The starting design is a 90-residue minibinder that lays its first helix across the sheet and an adjoining loop of its target, the small ribosomal subunit protein bS6 from Buchnera aphidicola subsp. Baizongia pistaciae.

Target sequence: MRHYEIILLIHPDCSEKLPIMIEKFKKLVIGYKGRIHRLEDWGRRQLAYSINKLHKAHYFLMNIEVPSNCIQDLSNTFRYDDLVIRNIIMHVKKSVTEISPMLKSKEDKLDKKDRVVVS

Starting binder sequence: SEKAEAAYREAKAVLAELSNHKSKRARKIRKAAYKAIRILKGIDYEVEPPEGESDEEQERKAAEKLIEIFKDNPKILKELEELYRELFGQ

In silico complex, binder last:
Amino acid sequence: MRHYEIILLIHPDCSEKLPIMIEKFKKLVIGYKGRIHRLEDWGRRQLAYSINKLHKAHYFLMNIEVPSNCIQDLSNTFRYDDLVIRNIIMHVKKSVTEISPMLKSKEDKLDKKDRVVVS
Amino acid sequence: SEKAEAAYREAKAVLAELSNHKSKRARKIRKAAYKAIRILKGIDYEVEPPEGESDEEQERKAAEKLIEIFKDNPKILKELEELYRELFGQ
Repeated sequence: MRHYEIILLIHPDCSEKLPIMIEKFKKLVIGYKGRIHRLEDWGRRQLAYSINKLHKAHYFLMNIEVPSNCIQDLSNTFRYDDLVIRNIIMHVKKSVTEISPMLKSKEDKLDKKDRVVVS
Repeated sequence: SEKAEAAYREAKAVLAELSNHKSKRARKIRKAAYKAIRILKGIDYEVEPPEGESDEEQERKAAEKLIEIFKDNPKILKELEELYRELFGQ
């Protein structure tokens, strides 16, 4: 079990399909007995440069805790979904300096599955 | 602070946009962005090498966006401006 942060860039004109897509991704995580710690809908945002002639994308962030084989299935799912125009999967790496002692000693961000809106 | 959270969020947006670029320029730009996030938030990420494309103009625009994002952080800004000059010739 490792912590990952995922950012998805989704086609900006497909807002009606977004809940269905997100539920698909959540079910995959749950099927691997993973945990979803955070979901953030960043909405439509201007791209720094055009991608596939698009100037905007719908940005979505997920913080999850899953085994590494779940990440392989997620990565494939994103690759084969025509509405996902970019994805990045970042392993949150432990370092010798620890990101925050409070996060390690208290686990208050992991007490229950909650959505946290972070601006 | 609110400015730090905004910079962190915007830097991650740029990383996601640039995620499929395999050029040495893109790798250096992403590395600088991850380092900036580590300085700003203390978070350390690991990402597998990308497959995909190279496009110098798109990579230039991503680097310029990072400079704008971090213009209020002198340490990070200095490093990004040095990288920009190294990669794009000024």

All structures here are computed, so every effect on binding is a prediction rather than a measurement.

On the binder's first helix, Lys12 forms a salt bridge with target Glu5, Ala13 and Ala16 rest against target Tyr59 and Ile7 respectively, and Glu17 reaches the target loop around Ala48. Just beyond, binder Asn20 hydrogen-bonds to target Arg86. A short binder strand, Asp44 to Glu46, pairs with the target backbone at His91 and Lys93, while the third helix leans on target Ala48 and Tyr49. Each design is made from, and compared with, the best so far, called the incumbent. Substitutions always refer to the binder.

## Design 1: Glu10Tyr, Glu17Leu, Tyr34Ile

With Glu10Tyr, Glu17Leu and Tyr34Ile together, predicted binding is stronger, and this design becomes the incumbent. Binder position 10 trades a salt bridge with target Arg45 for packing against it. Leu17 gives up the glutamate's side-chain hydrogen bonds to target Ala48 and Tyr59, but keeps the backbone bonds and reaches target Ile51. On the binder's second helix, Ile34 loses the tyrosine's marginal contact. No single substitution can be credited.

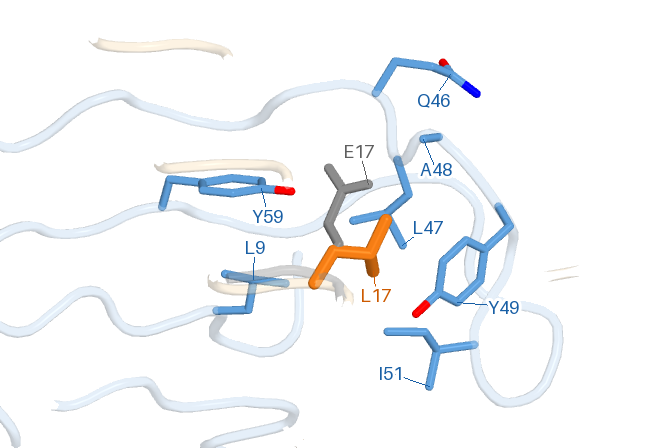
Glu17Leu, with the old side chain in gray, the new one in orange, and target residues including Ala48, Tyr49, Ile51 and Tyr59 in blue. Each close-up shows one of several predicted models, with close polar atoms joined by dashes; the text counts only contacts that most of the models share.

## Design 2: Tyr10Ala

Tyr10Ala is expected to enhance affinity and is carried forward. The tyrosine lies against target Arg45, whereas alanine only grazes it. Further along the helix, binder Ala13 gains a backbone hydrogen bond to target Tyr59, and Leu17 meets target Leu47. The ring appears dispensable, and removing it may let the helix settle more comfortably.

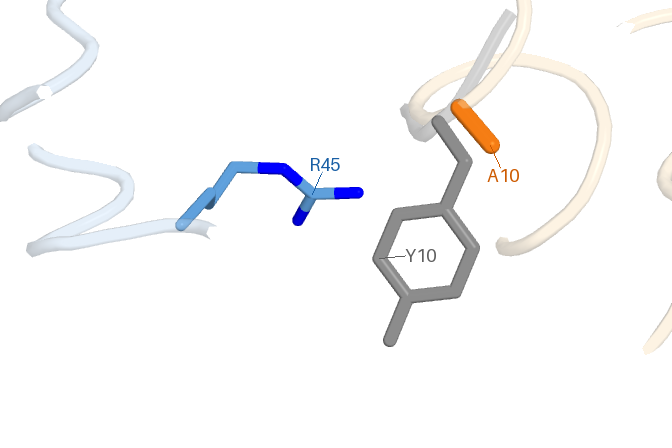
Tyr10Ala beside target Arg45.

## Design 3: Leu18Tyr, Tyr45Arg, Gln58Met

Combining Leu18Tyr, Tyr45Arg and Gln58Met makes predicted binding far weaker, so the incumbent stays. The new binder cannot be placed reliably, leaving only the old contacts to reason from. Binder Tyr45 hydrogen-bonds to target Glu5 and covers target Met90 and Val92, a nonpolar patch that may suit arginine poorly. The other substitutions, both near target Tyr49, could also contribute.

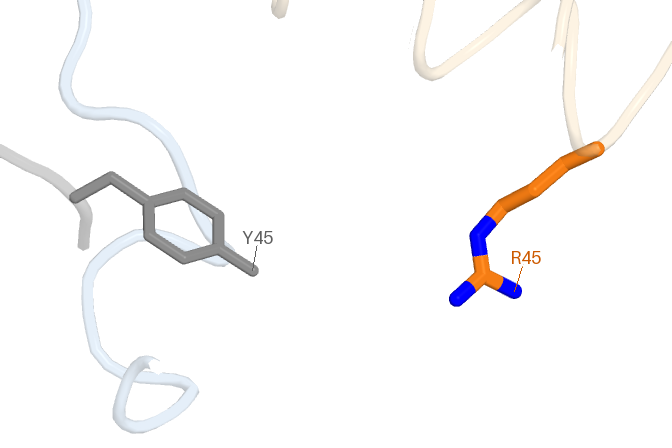
Tyr45Arg, with the old binder laid onto the new pose.

## Design 4: Ala13Phe, Ala16Asp, Asn20Glu

Ala13Phe, Ala16Asp and Asn20Glu are expected to reduce affinity greatly and are dropped. No trustworthy bound arrangement emerges. In the incumbent, both alanines face the target sheet, so phenylalanine may crowd target Tyr59 while aspartate puts a charge against nonpolar target Ile7. Binder Asn20's hydrogen bond to target Arg86 is also at stake, and these effects cannot be separated.

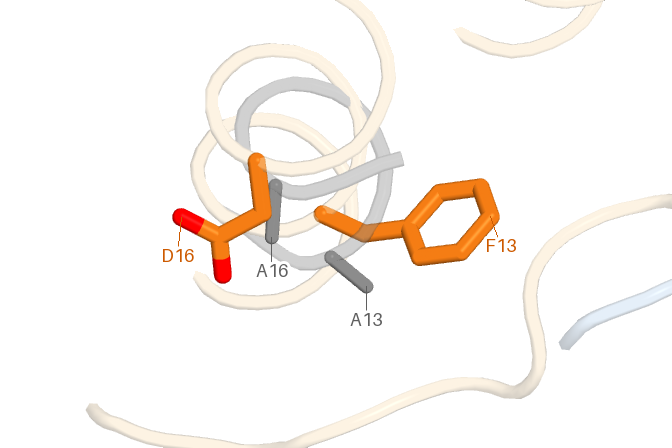
Ala16Asp and Ala13Phe, with the old binder superimposed on the new pose.

## Design 5: Asp44Glu, Gln58Glu

Asp44Glu with Gln58Glu gives slightly stronger predicted binding and a new incumbent. Binder Glu44 keeps the backbone pairing with target Lys93, and Glu58, on the third helix, still rests on target Tyr49. Elsewhere, binder Leu17 loses some packing and binder Glu53 loses its salt bridge to target Arg86. The contacts do not explain the small gain.

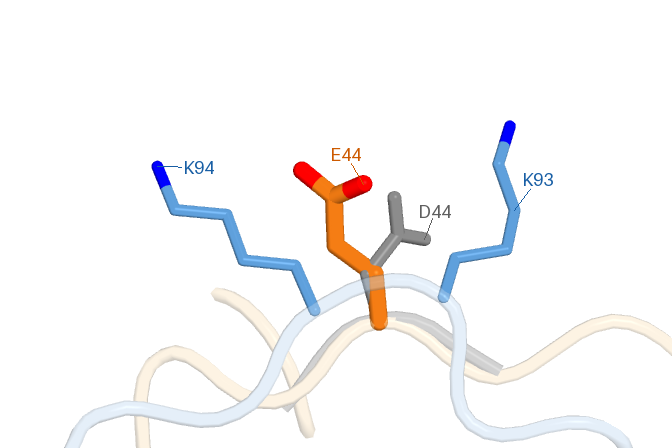
Asp44Glu alongside target Lys93 and Lys94.

## Design 6: Glu58Phe

After Glu58Phe, predicted binding is far weaker, and glutamate is retained. The ring lies against target Tyr49 and Ile51, and the residue adds a backbone hydrogen bond to that tyrosine. However, binder Leu17 loses its own backbone bond to target Tyr49 and its contact with target Ala48. A bulky group on the third helix may disturb the first helix's hold on the same loop.

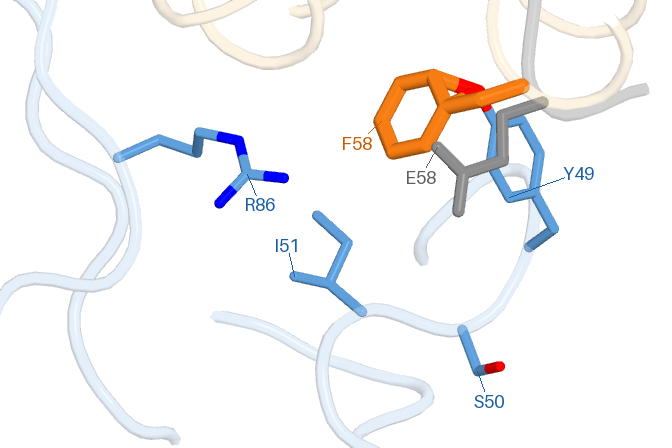
Glu58Phe with target Tyr49, Ser50, Ile51 and Arg86.

## Design 7: Lys12Ile, Leu17Ile

Lys12Ile and Leu17Ile probably weaken predicted binding, and neither is adopted. Binder Ile12 preserves the packing against target Ile7 and Trp42 but cannot form the salt bridge to target Glu5. Binder Ile17 adds contact with target Leu9 and Leu47. If the decline is real, the lost charge pair may outweigh this extra nonpolar contact.

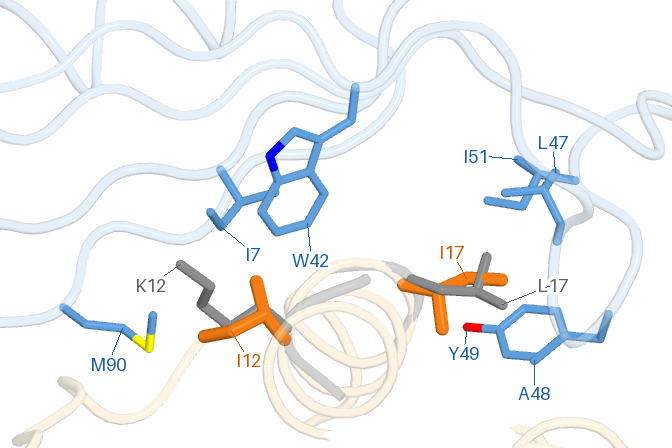
Leu17Ile and Lys12Ile among target residues including Ile7, Trp42, Leu47 and Tyr49.

## Design 8: Leu17Asn, Glu44Trp, Glu58Phe

Leu17Asn, Glu44Trp and Glu58Phe together are expected to reduce affinity sharply, leaving the incumbent in place. The binder's placement is too uncertain to assign new contacts. Glu58Phe is already unfavorable alone, so this result says little about asparagine beside the target loop or tryptophan on the pairing strand.

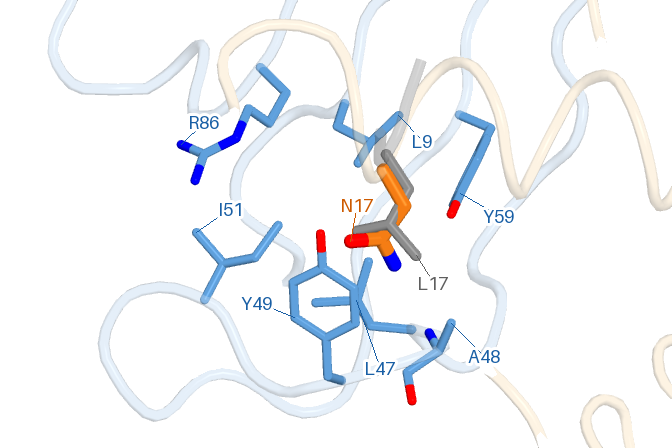
Leu17Asn with target residues including Ala48, Tyr49, Tyr59 and Arg86.

## Design 9: Leu17Glu, Arg38Lys

With Leu17Glu and Arg38Lys, predicted binding is slightly stronger, and both enter the incumbent. The restored Glu17 gives up target Ile51 but again hydrogen-bonds to target Tyr59 and the backbone of target Ala48. Such partners can offset the cost of taking a carboxylate out of water. Binder position 38 has no lasting target contact with either side chain, making Glu17 the likelier contributor, though it is not isolated. Leu17 may simply have been a passenger in design 1.

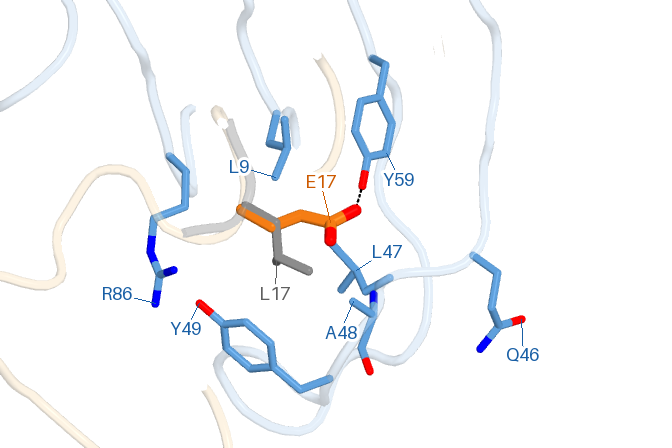
Leu17Glu with target residues including Leu47, Ala48, Tyr49 and Tyr59.

## Design 10: Asn20Ser, His21Gly

Asn20Ser and His21Gly leave predicted binding essentially unchanged, and the incumbent stands. In this binder loop, serine reproduces asparagine's hydrogen bond and packing with target Arg86. Glycine loses histidine's hydrogen bond to target Tyr49, but the backbone of binder Leu18 picks up a bond to that residue, which may compensate.

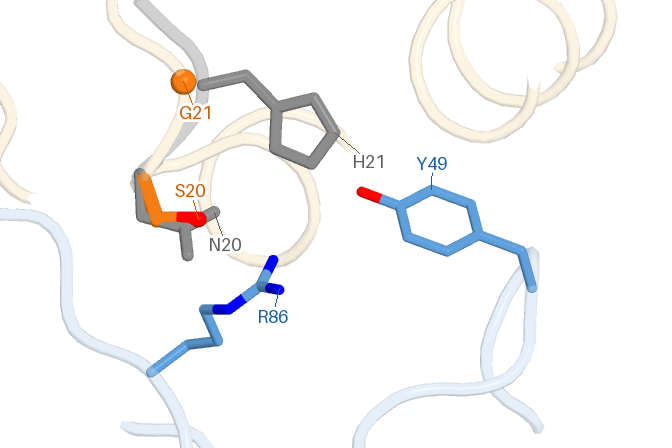
Asn20Ser and His21Gly with target Tyr49 and Arg86.

## Design 11: Leu18Trp, Glu58Ile

Pairing Leu18Trp with Glu58Ile yields much weaker predicted binding, and the pair is discarded. At the end of the first helix, Trp18 presses against target Ala48 and Tyr49, where leucine only brushes the tyrosine. Meanwhile, binder position 58 nearly loses touch with target Tyr49, and binder Glu17 leaves target Leu47. Crowding around the target loop is plausible, but either substitution could be responsible.

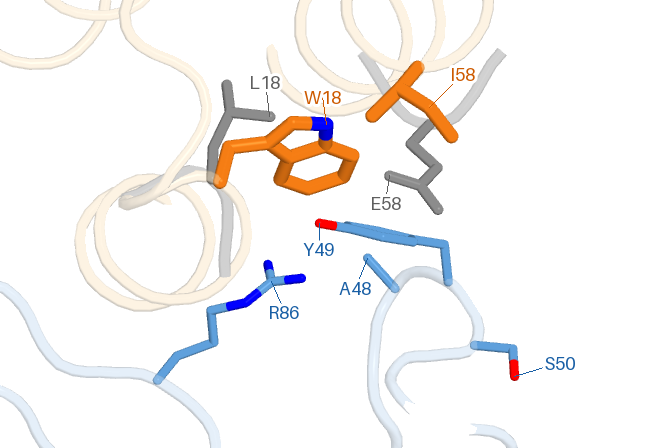
Leu18Trp and Glu58Ile with target Ala48, Tyr49, Ser50 and Arg86.

## Design 12: Ala16Ile

Ala16Ile alone is expected to reduce affinity greatly, so alanine stays. Alanine touches only target Ile7, while isoleucine also reaches target Leu9, Tyr59 and Arg86 through Ile88. Yet binder Glu17 loses its hydrogen bond to target Ala48, and binder His21 its bond to target Tyr49. The branched side chain probably acts as a wedge under the helix, gaining contacts at its neighbors' expense.

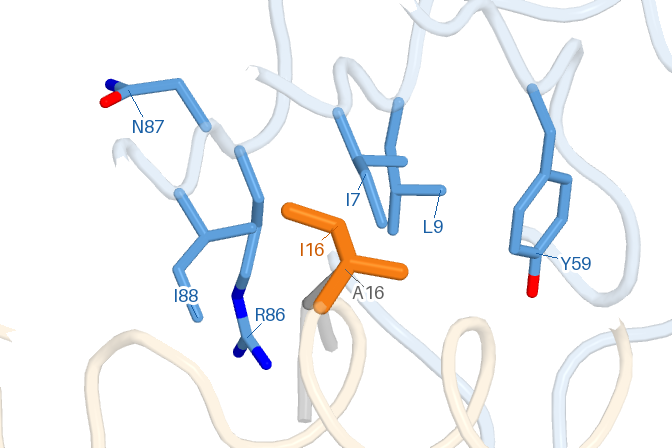
Ala16Ile among target Ile7, Leu9, Tyr59, Arg86, Asn87 and Ile88.

## Design 13: Lys12Trp, Glu17Val, Tyr45Leu

For Lys12Trp, Glu17Val and Tyr45Leu, predicted binding is far weaker, and none is kept. Target Glu5 loses both the salt bridge from binder Lys12 and the hydrogen bond from binder Tyr45. Valine cannot make Glu17's side-chain hydrogen bonds, and binder Glu44 no longer pairs with the target backbone. Stripping polar interactions from several sites at once likely explains the decline.

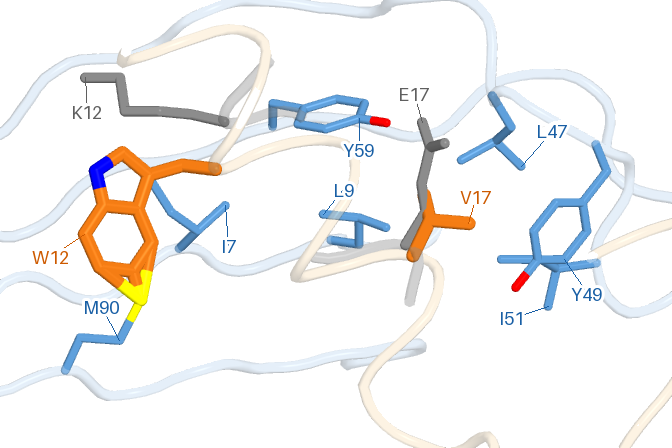
Glu17Val and Lys12Trp with target residues including Ile7, Tyr49, Tyr59 and Met90.

## Design 14: Asn20Gly, Gly42Pro, Glu44Asp

Asn20Gly, Gly42Pro and Glu44Asp are expected to reduce affinity by a wide margin, and the incumbent holds. Binder Gly20 loses the hydrogen bond to target Arg86. Asp44 gains a salt bridge with target Lys93 but loses the backbone pairing that the incumbent now makes with target Lys94. Proline may also constrain the loop leading into the binder strand, though its share is unknown.

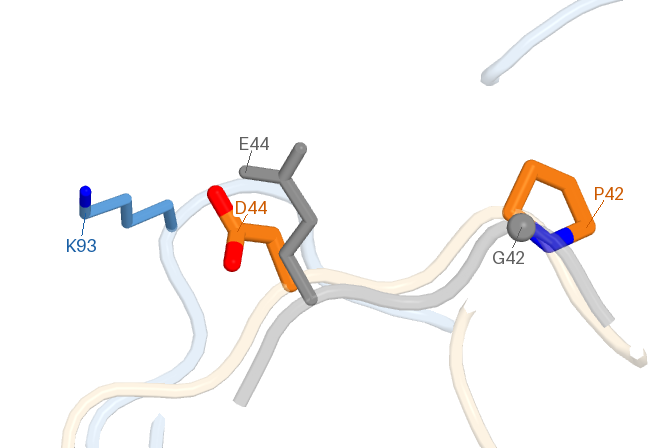
Glu44Asp and Gly42Pro with target Lys93, the old binder laid onto the new pose.

## Design 15: Lys12Ile, Glu17Leu

When Lys12Ile accompanies Glu17Leu, predicted binding is weaker, and the design is set aside. Both new side chains find nonpolar partners, but the salt bridge to target Glu5 and the side-chain hydrogen bonds to target Ala48 and Tyr59 disappear. Since leucine at binder position 17 is tolerated in earlier incumbents, suspicion falls mainly on Lys12Ile, in line with design 7.

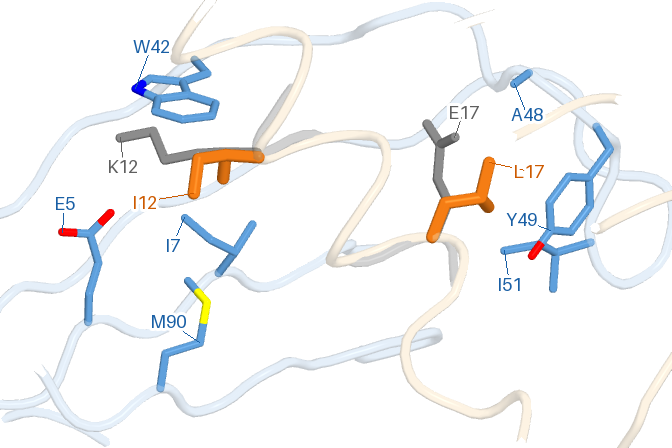
Glu17Leu and Lys12Ile with target residues including Glu5, Trp42, Ala48 and Tyr49.

## Design 16: Lys12Tyr

Lys12Tyr by itself makes predicted binding far weaker, so lysine remains. Tyrosine hydrogen-bonds to target Glu5 and extends the packing to target Leu61 and Met90, but the salt bridge is gone. The binder strand also loses hydrogen bonds to target Lys94 and His91. Lysine seems to suit this site because its flexible chain covers target Ile7 and Trp42 while its charged tip reaches the glutamate, despite target Arg38 nearby.

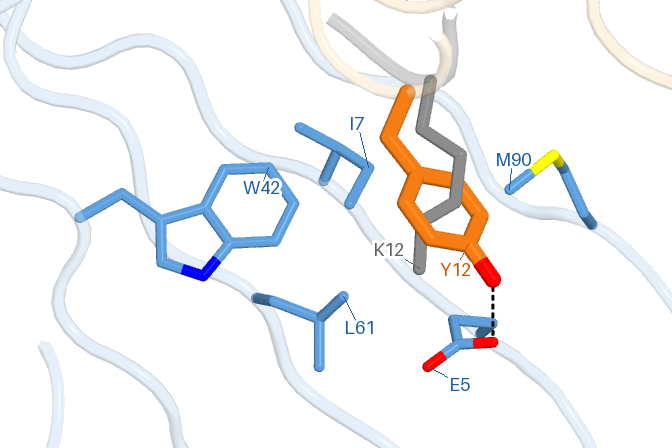
Lys12Tyr with target Glu5, Ile7, Trp42, Leu61 and Met90.

## Design 17: Leu18Phe

Leu18Phe is expected to enhance affinity slightly and joins the incumbent. Binder position 18 goes from glancing contact with target Tyr49 to a backbone hydrogen bond, while binder His21 loses its bond to that tyrosine and binder Lys65 leaves target Ala48. Because the new bond uses the backbone, the ring presumably helps indirectly, perhaps by adjusting the end of the helix.

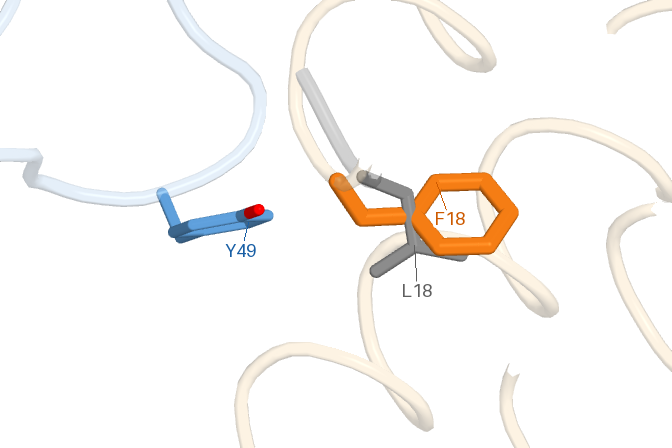
Leu18Phe beside target Tyr49.

## Design 18: Val47Phe

With Val47Phe, predicted binding is about the same, and valine is kept. Just past the binder strand, both side chains rest on target Ile88 and Met90, and the ring also reaches target Ile89. Binder Lys12 loses contact with target Met90, and Phe18 its bond to target Tyr49, so gains and losses may cancel.

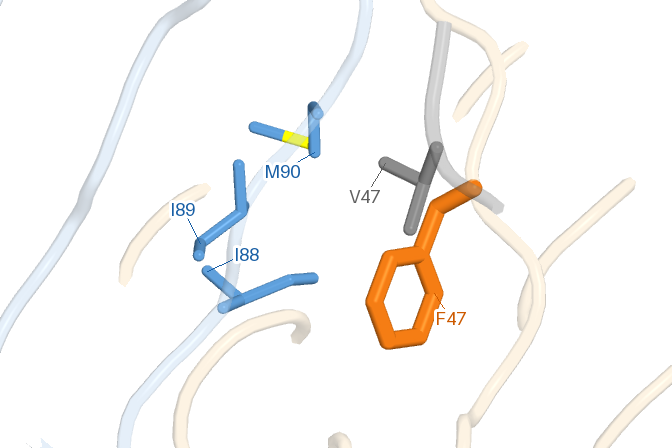
Val47Phe with target Ile88, Ile89 and Met90.

## What this target wants

The best overall is design 17, whose predicted binding is far stronger than the starting design's and whose interface is modeled with confidence. It carries Glu10Ala, Leu18Phe, Tyr34Ile, Arg38Lys, Asp44Glu and Gln58Glu.

Final binder sequence: SEKAEAAYRAAKAVLAEFSNHKSKRARKIRKAAIKAIKILKGIEYEVEPPEGESDEEEERKAAEKLIEIFKDNPKILKELEELYRELFGQ

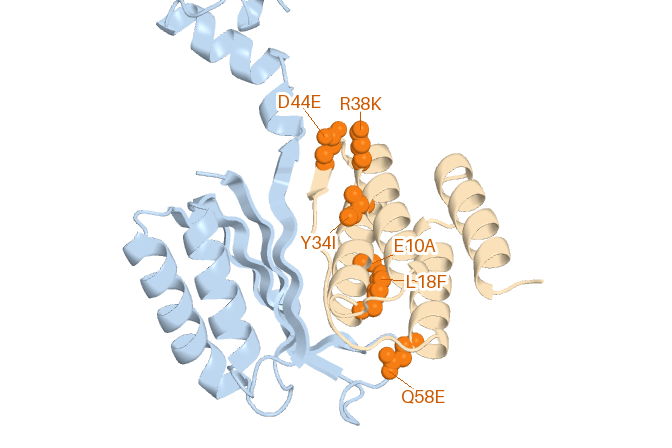
The final complex, with the target in pale blue, the binder in pale orange and side chains that differ from the start as orange spheres.

The predictions favor a first helix that lies close to the target sheet, held by well-placed polar groups. On the binder, that means lysine at 12 to pair with target Glu5, alanine at 16, and alanine over tyrosine at 10. Alanine also fits at 13, though that position is never varied alone. At 17, glutamate hydrogen-bonds to target Ala48 and Tyr59, with leucine a workable alternative. Phenylalanine at 18 helps a little, and asparagine or serine at 20 engages target Arg86.

The favored designs also keep binder residues 44 to 46 paired with the target backbone, Tyr45 spanning target Glu5 and the nonpolar patch at Met90, a nonpolar side chain at 47, and glutamate at 58 against target Tyr49. The predictions argue against removing the positive charge at 12, adding bulk at 16 or placing phenylalanine at 58. Across this surface, extra packing tends not to improve predicted binding when it displaces an existing salt bridge or hydrogen bond.